# Nanobody variants against a mycobacterial SnoaL-like domain protein

Target, a SnoaL-like domain protein from Mycobacteriaceae: MSTPQDNANTVHRYLEFVAKGQPDEIAALYADDATVEDPVGSEVHIGRQAIRGFYGNLENVQSRTEVKTLRALGHEVAFYWTLSIGGDEGGMTMDIISVMTFNDDGRIKSMKAYWTPENITQR

Starting nanobody, numbered sequentially rather than by an antibody scheme: QLQLVESGGGLVQAGGSMRLSCAASGFILYFELGWHRQAPGKQRELVAKISGSTTDYDDSVKGRFTISRDNTKNTVYLQMNSLKVEDTAVYYCAAKQPFDPGGDWYWGQGTQVTVSS

Backbone model:
């Protein structure tokens, strides 16, 4: 049975795969019937195949991820983090709040990411 | 600022192939990317779009055209095979930022594709 610490550890693994642009590895963290809503209000991606398709946005993009705040309680993890791509000139940073829920087996059941274009800074 | 610059257009014989490229000057992460075309006297129409790894095509080009992206080069491609005279148009690269309800598409300058019989 997955603990809050196990779930927090999965979030950190998720962010490592995000930073390396590895959508196959990201998708493998999700349950077969998981959902992704990123950002909230957009099309919900249902099932691992659709989720892998969505994360193609990140494929081979090298980035830096940093967790600012994370709370793991029950079967949920909420976290505030940043995604940075590129150097001092021509790069970008996104400020994102995300919530993940987890199955007992430690797979991600759902993910919602909260951001708008106002949370994107182009350098 | 996001800028899109198309290249690769020109004259080609019917049945031939051509590859269009669209270089972006800013990061296009999470953008819906696409190619549109405008034939003489016609309205601009969507040809192909890509979001993440998911692609969609107009019925008139399915099986002949392929949209792809190379995130390492910040570039979107349109591979056009089995070209027909009816494919003659100005082709525009386009990008739309998600969740910007007041925002417009970003457009390139266009590149002419002429298919001769």
């Amino acid at each position: 049975m997955s603990t809050p610490q196990d779930n927090a550890n999965t979030v950190h693994r998720y962010l490592e795969f995000v930073a390396k642009g590895q959508p196959d590895e990201i998708a493998a963290l999700y349950a077969d019937d998981a959902t992704v809503e990123d950002p909230v209000g957009s099309e919900v991606h249902i099932g691992r195949q659709a989720i892998r398709g969505f994360y193609g946005n990140l494929e081979n993009v090298q980035s830096r991820t940093e967790v600012k705040t994370l709370r793991a309680l029950g079967h949920e993890v909420a976290f505030y983090w940043t995604l940075s791509i590129g150097g001092d000139e021509g790069g970008m940073t996104m400020d994102i709040i995300s919530v993940m829920t987890f199955n007992d087996d430690g797979r991600i059941k759902s993910m919602k990411a909260y951001w708008t274009p106002e949370n994107i800074t182009q350098r | 600022q996001l800028q899109l610059v198309e290249s690769g257009g020109g004259l080609v014989q019917a049945g031939g192939s051509m590859r269009l490229s669209c270089a972006a000057s800013g990061f296009i992460l999470y953008f819906e990317l696409g190619w549109h075309r405008q034939a003489p006297g016609k309205q601009r129409e969507l040809v192909a779009k890509i979001s993440g790894s998911t692609t969609d095509y107009d019925d008139s080009v399915k099986g002949r055209f392929t949209i792809s992206r190379d995130n390492t080069k910040n570039t979107v491609y349109l591979q056009m095979n089995s070209l027909k005279v009816e494919d003659t148009a100005v082709y525009y690269c386009a990008a739309k930022q998600p969740f910007d309800p007041g925002g417009d598409w970003y457009w390139g300058q266009g590149t002419q594709v002429t298919v001769s019989s």

Every structure and binding outcome described here was predicted by computation, not measured.

Trial 1. With Ser53Arg in the binder's CDR2, predicted affinity for the target fell. Ser53 had formed a backbone-to-backbone hydrogen bond with Gly53 in a target helix, and the variant could not be placed reliably on the target. Arginine has the same backbone groups, so its long, charged side chain may have hindered the close approach that bond required.

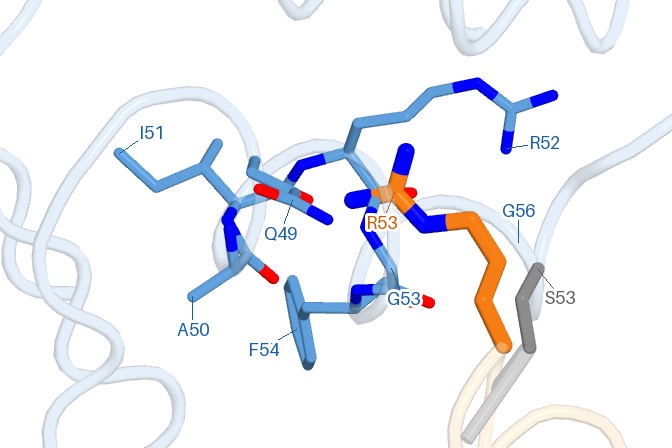
Ser53Arg overlaid on the earlier design's pose near target Arg52, Gly53 and Gly56, with the old side chain gray, the new one orange and target residues blue. The close-ups each come from a single predicted structure, whose polar contacts are dashed; the text counts only contacts that most of the models share.

Trial 2. The predicted effect of Tyr30Asn, in CDR1, on binding was detrimental. The tyrosine had rested against target Phe54, Asn57, Met94 and Trp115, and no dependable complex emerged without it. A small polar amide probably could not cover this largely hydrophobic patch as the aromatic ring had.

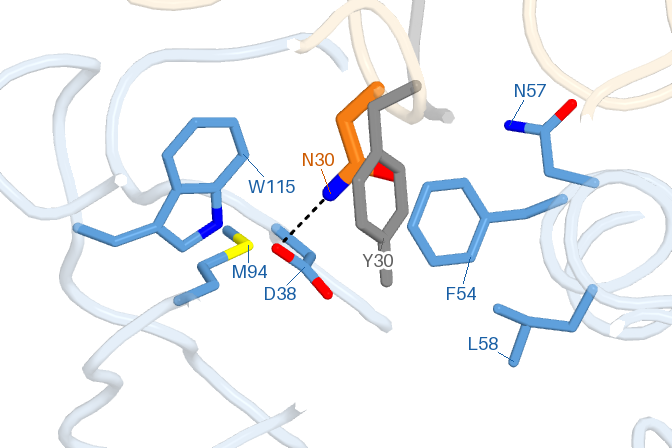
Tyr30Asn with target Phe54, Asn57, Met94 and Trp115.

Trial 3. Leu29Val in CDR1: modelled binding held about steady versus the parent sequence. Leucine had packed against target Asn57 and Leu58, whereas the shorter valine only grazed those two and Ile85. The lighter contact seemed tolerable but offered no advantage, and Leu29 stayed.

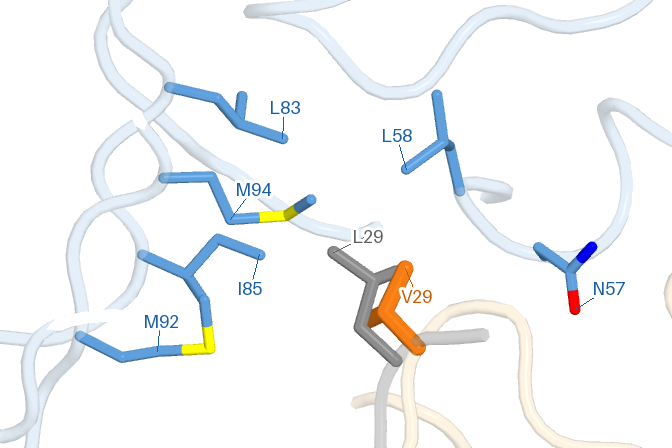
Leu29Val with target Asn57, Leu58 and Ile85.

Trial 4. As for Gln97Phe in CDR3, predicted binding suffered. Glutamine had lain against target Pro117, while the variant had no well-defined position on the target. Aromatic rings often stack well on proline, but a rigid ring may not have fitted where the flexible, polar glutamine did.

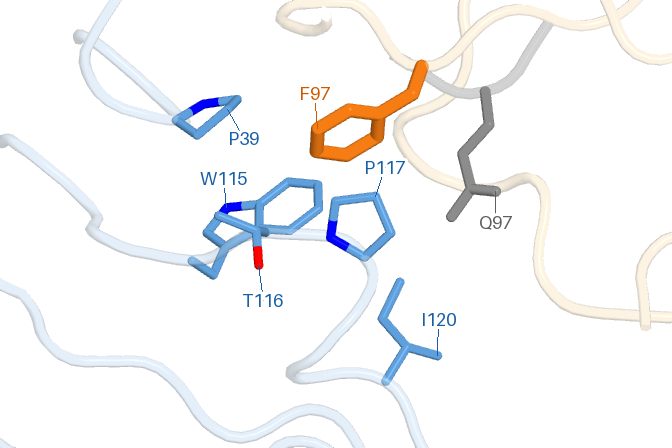
Gln97Phe with target Pro39, Trp115 and Pro117.

Trial 5. With Leu29Ile, the binder's computed affinity dropped. Leucine's packing against target Asn57 and Leu58 gave way to an uncertain binding arrangement. Branching next to the backbone could not be the whole reason, since valine shares it and had been tolerated. Isoleucine's extra carbon on that branched frame may have been awkward to accommodate.

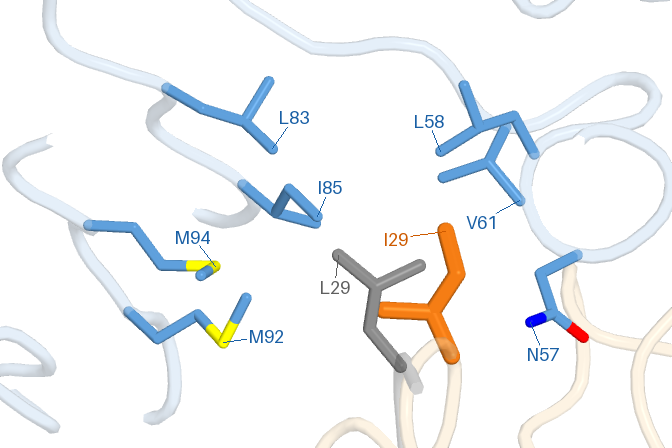
Leu29Ile with target Asn57, Leu58, Val61 and Ile85.

Trial 6. The joint effect of Tyr30Leu in CDR1 and Gly52Tyr in CDR2 on predicted binding was unfavorable. In the parent sequence, Tyr30 had covered the patch around target Phe54 and Trp115, and the backbone of Gly52 had hydrogen-bonded to target Asn57. The variant gave no trustworthy complex, and this trial alone could not divide the loss between the changes.

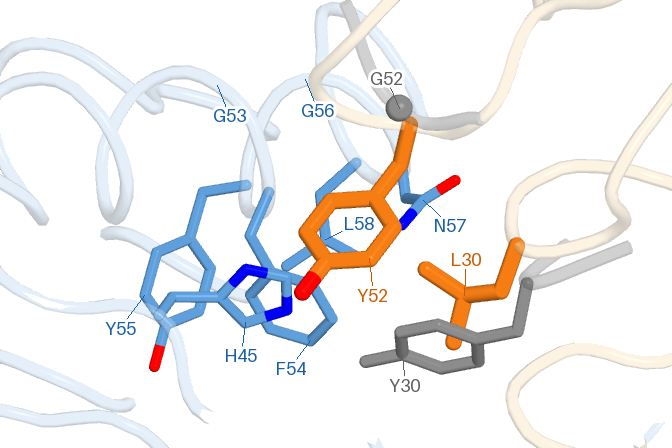
Gly52Tyr and Tyr30Leu overlaid on the earlier design's pose near target Gly53, Phe54, Asn57 and Leu58.

Trial 7. Tyr30Leu alone: predicted binding deteriorated versus the parent sequence. No reliable contacts replaced those of tyrosine with target Phe54, Asn57, Met94 and Trp115. Since leucine, like asparagine, fell short, hydrophobicity alone appeared insufficient. The patch probably favored the reach and flat face of the ring.

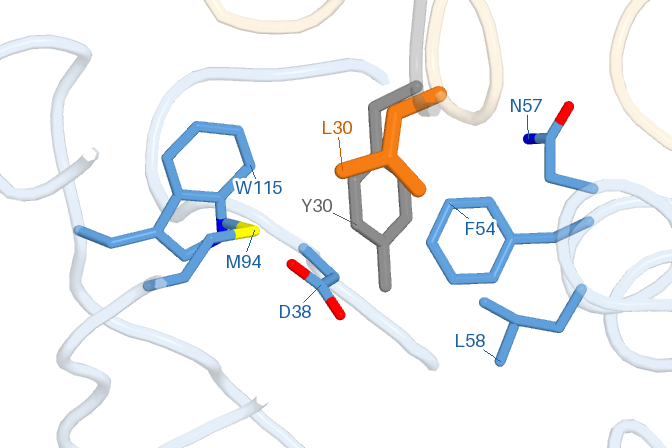
Tyr30Leu with target Phe54, Leu58, Met94 and Trp115.

Trial 8. In the case of Gly52His, modelled binding suffered. Glycine had brought the binder's backbone within hydrogen-bonding distance of target Asn57, but the histidine variant found no convincing fit. An imidazole ring plausibly crowded a spot where CDR2 ran close to the target helix.

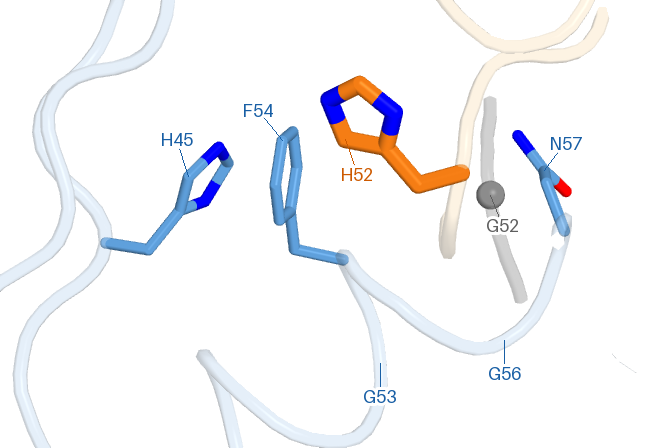
Gly52His with target Gly53, Phe54 and Asn57.

Trial 9. With Gly52Gln, predicted affinity fell. The binder's placement became uncertain, and with it the backbone hydrogen bond to target Asn57. Glutamine is more flexible than histidine and can form hydrogen bonds of its own, so the shared result suggested a need for glycine's small size or its backbone freedom.

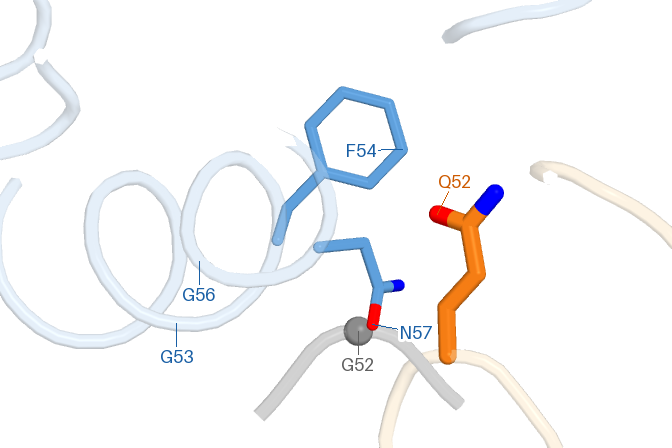
Gly52Gln with target Gly53, Gly56 and Asn57.

Trial 10. The effect of Phe99Trp, in CDR3, on computed binding was favorable. Phenylalanine had contacted target Pro39, whereas tryptophan settled against target Trp115 and Pro117. The larger indole probably offered a better surface for these two ring-bearing loop residues. This variant became the parent sequence.

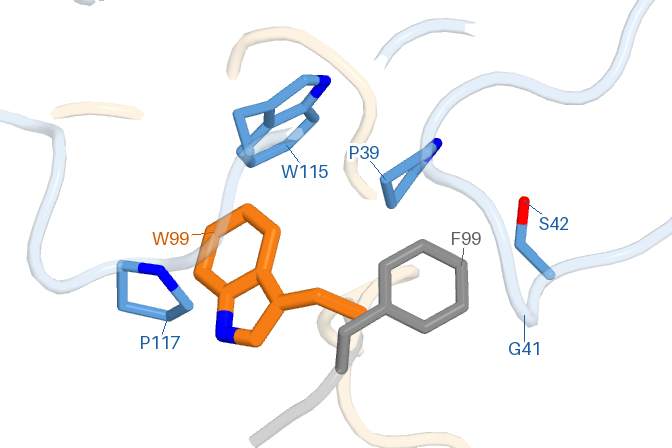
Phe99Trp with target Pro39, Trp115 and Pro117.

Trial 11. Ser53Met: predicted binding deteriorated sharply versus the new parent sequence. There, the binder's Ser53 had hydrogen-bonded to target Arg52 in addition to its backbone bond with target Gly53. With methionine, no credible complex formed. As with arginine, a long side chain seemed ill suited to a position where a small polar one sat close to the helix.

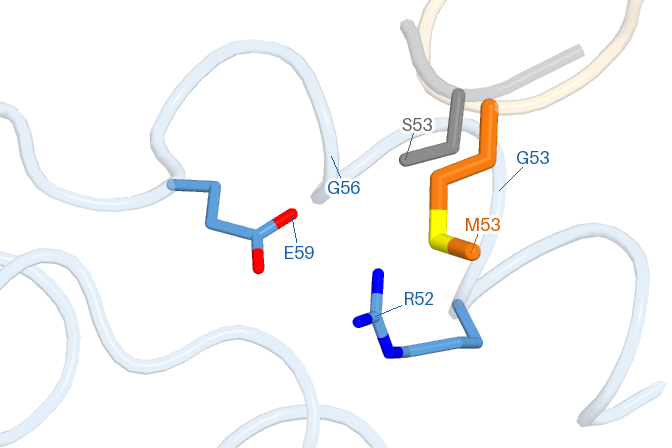
Ser53Met with target Arg52, Gly53, Gly56 and Glu59.

Trial 12. As for Thr54Ile in CDR2, predicted binding was essentially unaffected. Threonine had only brushed target Gly53, and isoleucine made fuller contact with it. A glycine offers little surface for a hydrophobic side chain to bury, which may be why closer packing brought no benefit. The change was not kept.

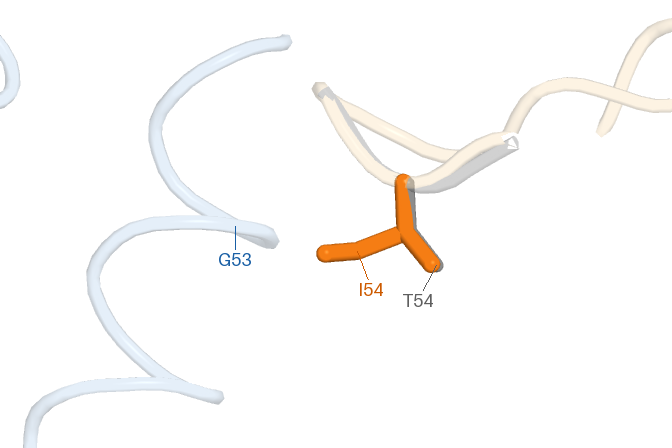
Thr54Ile with target Gly53.

Trial 13. With Tyr30Asp and Ser53Phe together, modelled affinity fell steeply. Tyr30 had contacted target Phe54, Asn57, Leu58, Met94 and Trp115, and Ser53 had hydrogen-bonded to target Arg52 and Gly53. The variant could not be positioned with confidence. A charge facing a hydrophobic patch and a bulky ring beside the helix were both plausible causes, but neither was tested alone.

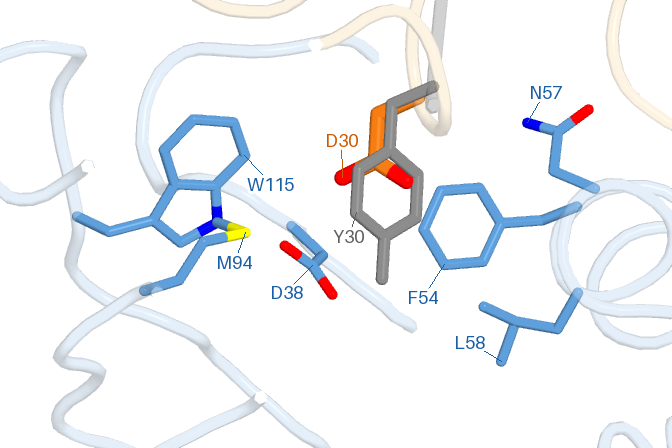
Tyr30Asp with target Asp38, Phe54, Met94 and Trp115.

Trial 14. The combined effect of Phe27Val in CDR1 and Gly52Tyr on predicted binding was strongly detrimental. Phe27 had leaned on target Met92 and Ile120, and Gly52 had bonded to target Asn57 through its backbone. The variant's binding mode was unresolved. The loss agreed with the other replacements of Gly52, so the separate cost of shrinking Phe27 remained unknown.

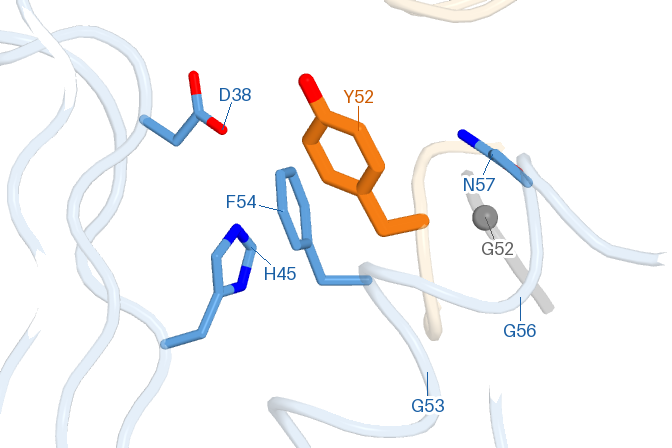
Gly52Tyr with target His45, Gly53, Phe54 and Asn57.

Trial 15. Gly102Asp in CDR3: computed binding stayed roughly level with the parent sequence. Neither glycine nor aspartate made a lasting contact with the target, so the added charge presumably had little to attract or repel. The parent sequence remained as it was.

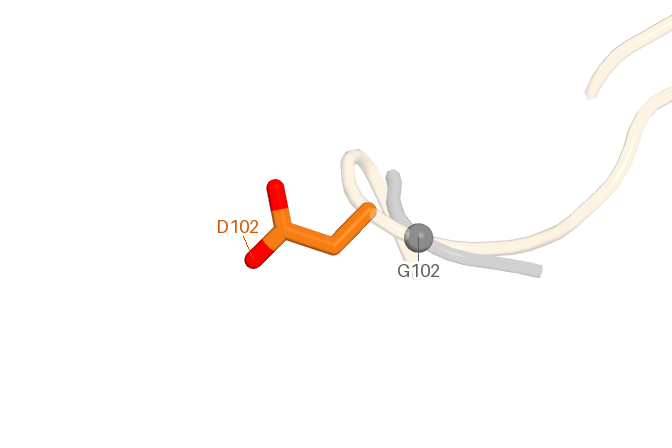
Gly102Asp, with no target residue close enough to be drawn.

Trial 16. When Gly102Asp was paired with Trp105Pro, also in CDR3, predicted binding improved. Neither position touched the target consistently before or after, so the contacts did not explain the gain. Because Gly102Asp alone had been neutral, the result pointed to Trp105Pro, by itself or with the aspartate. Proline restricts the backbone and may have steadied the loop. Both changes were carried forward.

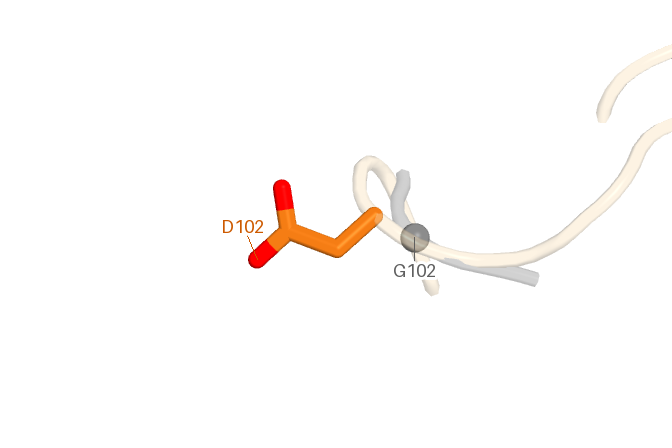
Gly102Asp in the paired variant, with no target residue near enough to show.

Trial 17. With Leu29Trp and Tyr30Thr, the binder's expected affinity dropped greatly. Leu29 had sat against target Leu58, and Tyr30 against target Phe54, Asn57, Leu58, Met94 and Trp115. No reliable arrangement was found for the variant. Adding a ring next door evidently did not make up for removing the tyrosine and may have caused crowding, though the two effects could not be separated.

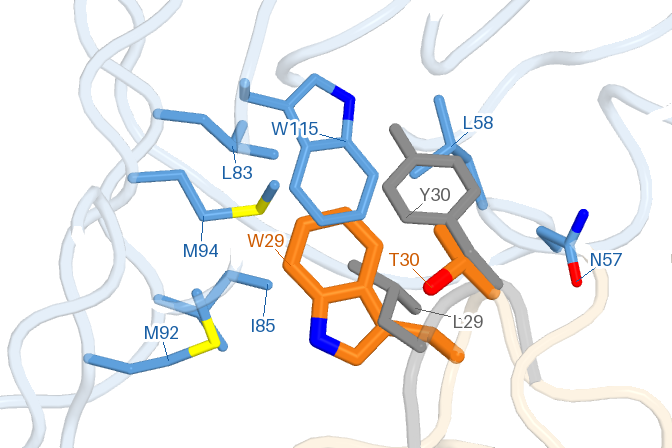
Tyr30Thr and Leu29Trp overlaid on the earlier design's pose near target Asn57, Leu58, Met94 and Trp115.

Trial 18. The effect of Phe31Ala, in CDR1, on predicted binding was favorable. Both phenylalanine and alanine only skimmed target Asn57, but the binder's Phe27 gained a contact with target Trp115. Removing a bulky side chain that did little at the interface may have let CDR1 settle more closely. The change was kept.

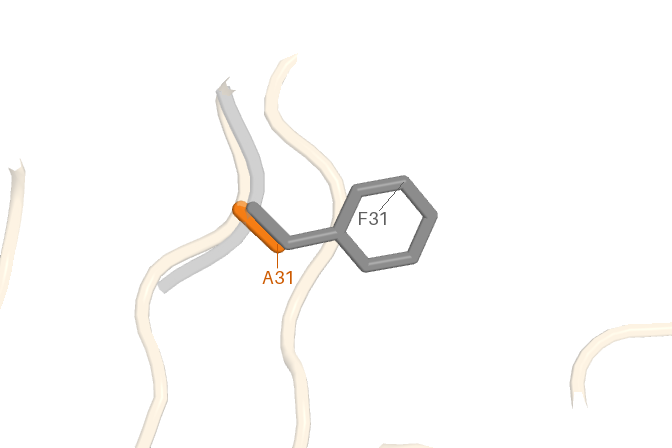
Phe31Ala, with no target residue close enough to be drawn.

The best design combined Phe31Ala, Phe99Trp, Gly102Asp and Trp105Pro. It was predicted to bind far better than the starting nanobody, with moderate confidence in the modelled interface.

Final sequence: QLQLVESGGGLVQAGGSMRLSCAASGFILYAELGWHRQAPGKQRELVAKISGSTTDYDDSVKGRFTISRDNTKNTVYLQMNSLKVEDTAVYYCAAKQPWDPDGDPYWGQGTQVTVSS

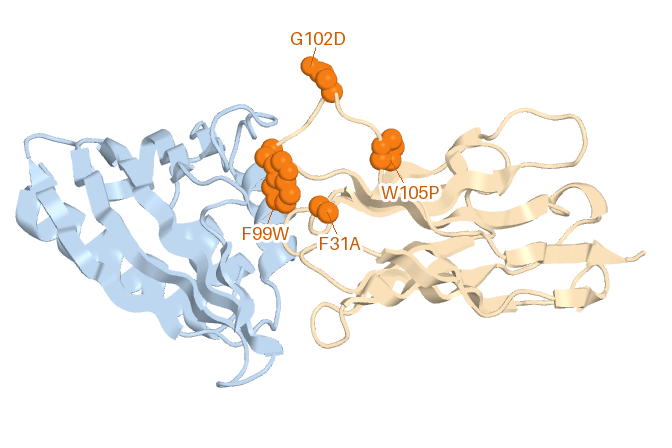
The whole final complex, with the target pale blue, the binder pale orange and the side chains that differ from the start as orange spheres.

The predictions favored a binder that covered the target's hydrophobic surface with aromatic rings. Tyr30 lay against target Phe54, Asn57, Leu58, Met94 and Trp115, and every variant lacking it fared worse. Phe27 met target Met92, Met94, Trp115 and Ile120, though it was never changed alone. In CDR3, tryptophan was preferred to phenylalanine at position 99, against target Trp115 and Pro117, while the binder's Pro98 contacted target Pro39. Binder position 29, beside target Leu58, accepted leucine or valine but did worse with isoleucine.

Along the target helix, the predictions favored small residues and backbone hydrogen bonds, from binder Gly52 to target Asn57 and from binder Ser53 to target Gly53. Two framework residues, neither of them varied, also took part. Arg69 hydrogen-bonded to target Asn57, and Asn71 bonded to the backbone of target Gly56, Asn57 and Glu59 while resting against Val61.

Away from the main contacts, the models favored alanine over phenylalanine at binder position 31, and proline at 105 alongside Asp102. The changes they argued against were replacing Tyr30 with a smaller nonaromatic residue, adding bulk at Gly52 or Ser53, and exchanging Gln97 for phenylalanine.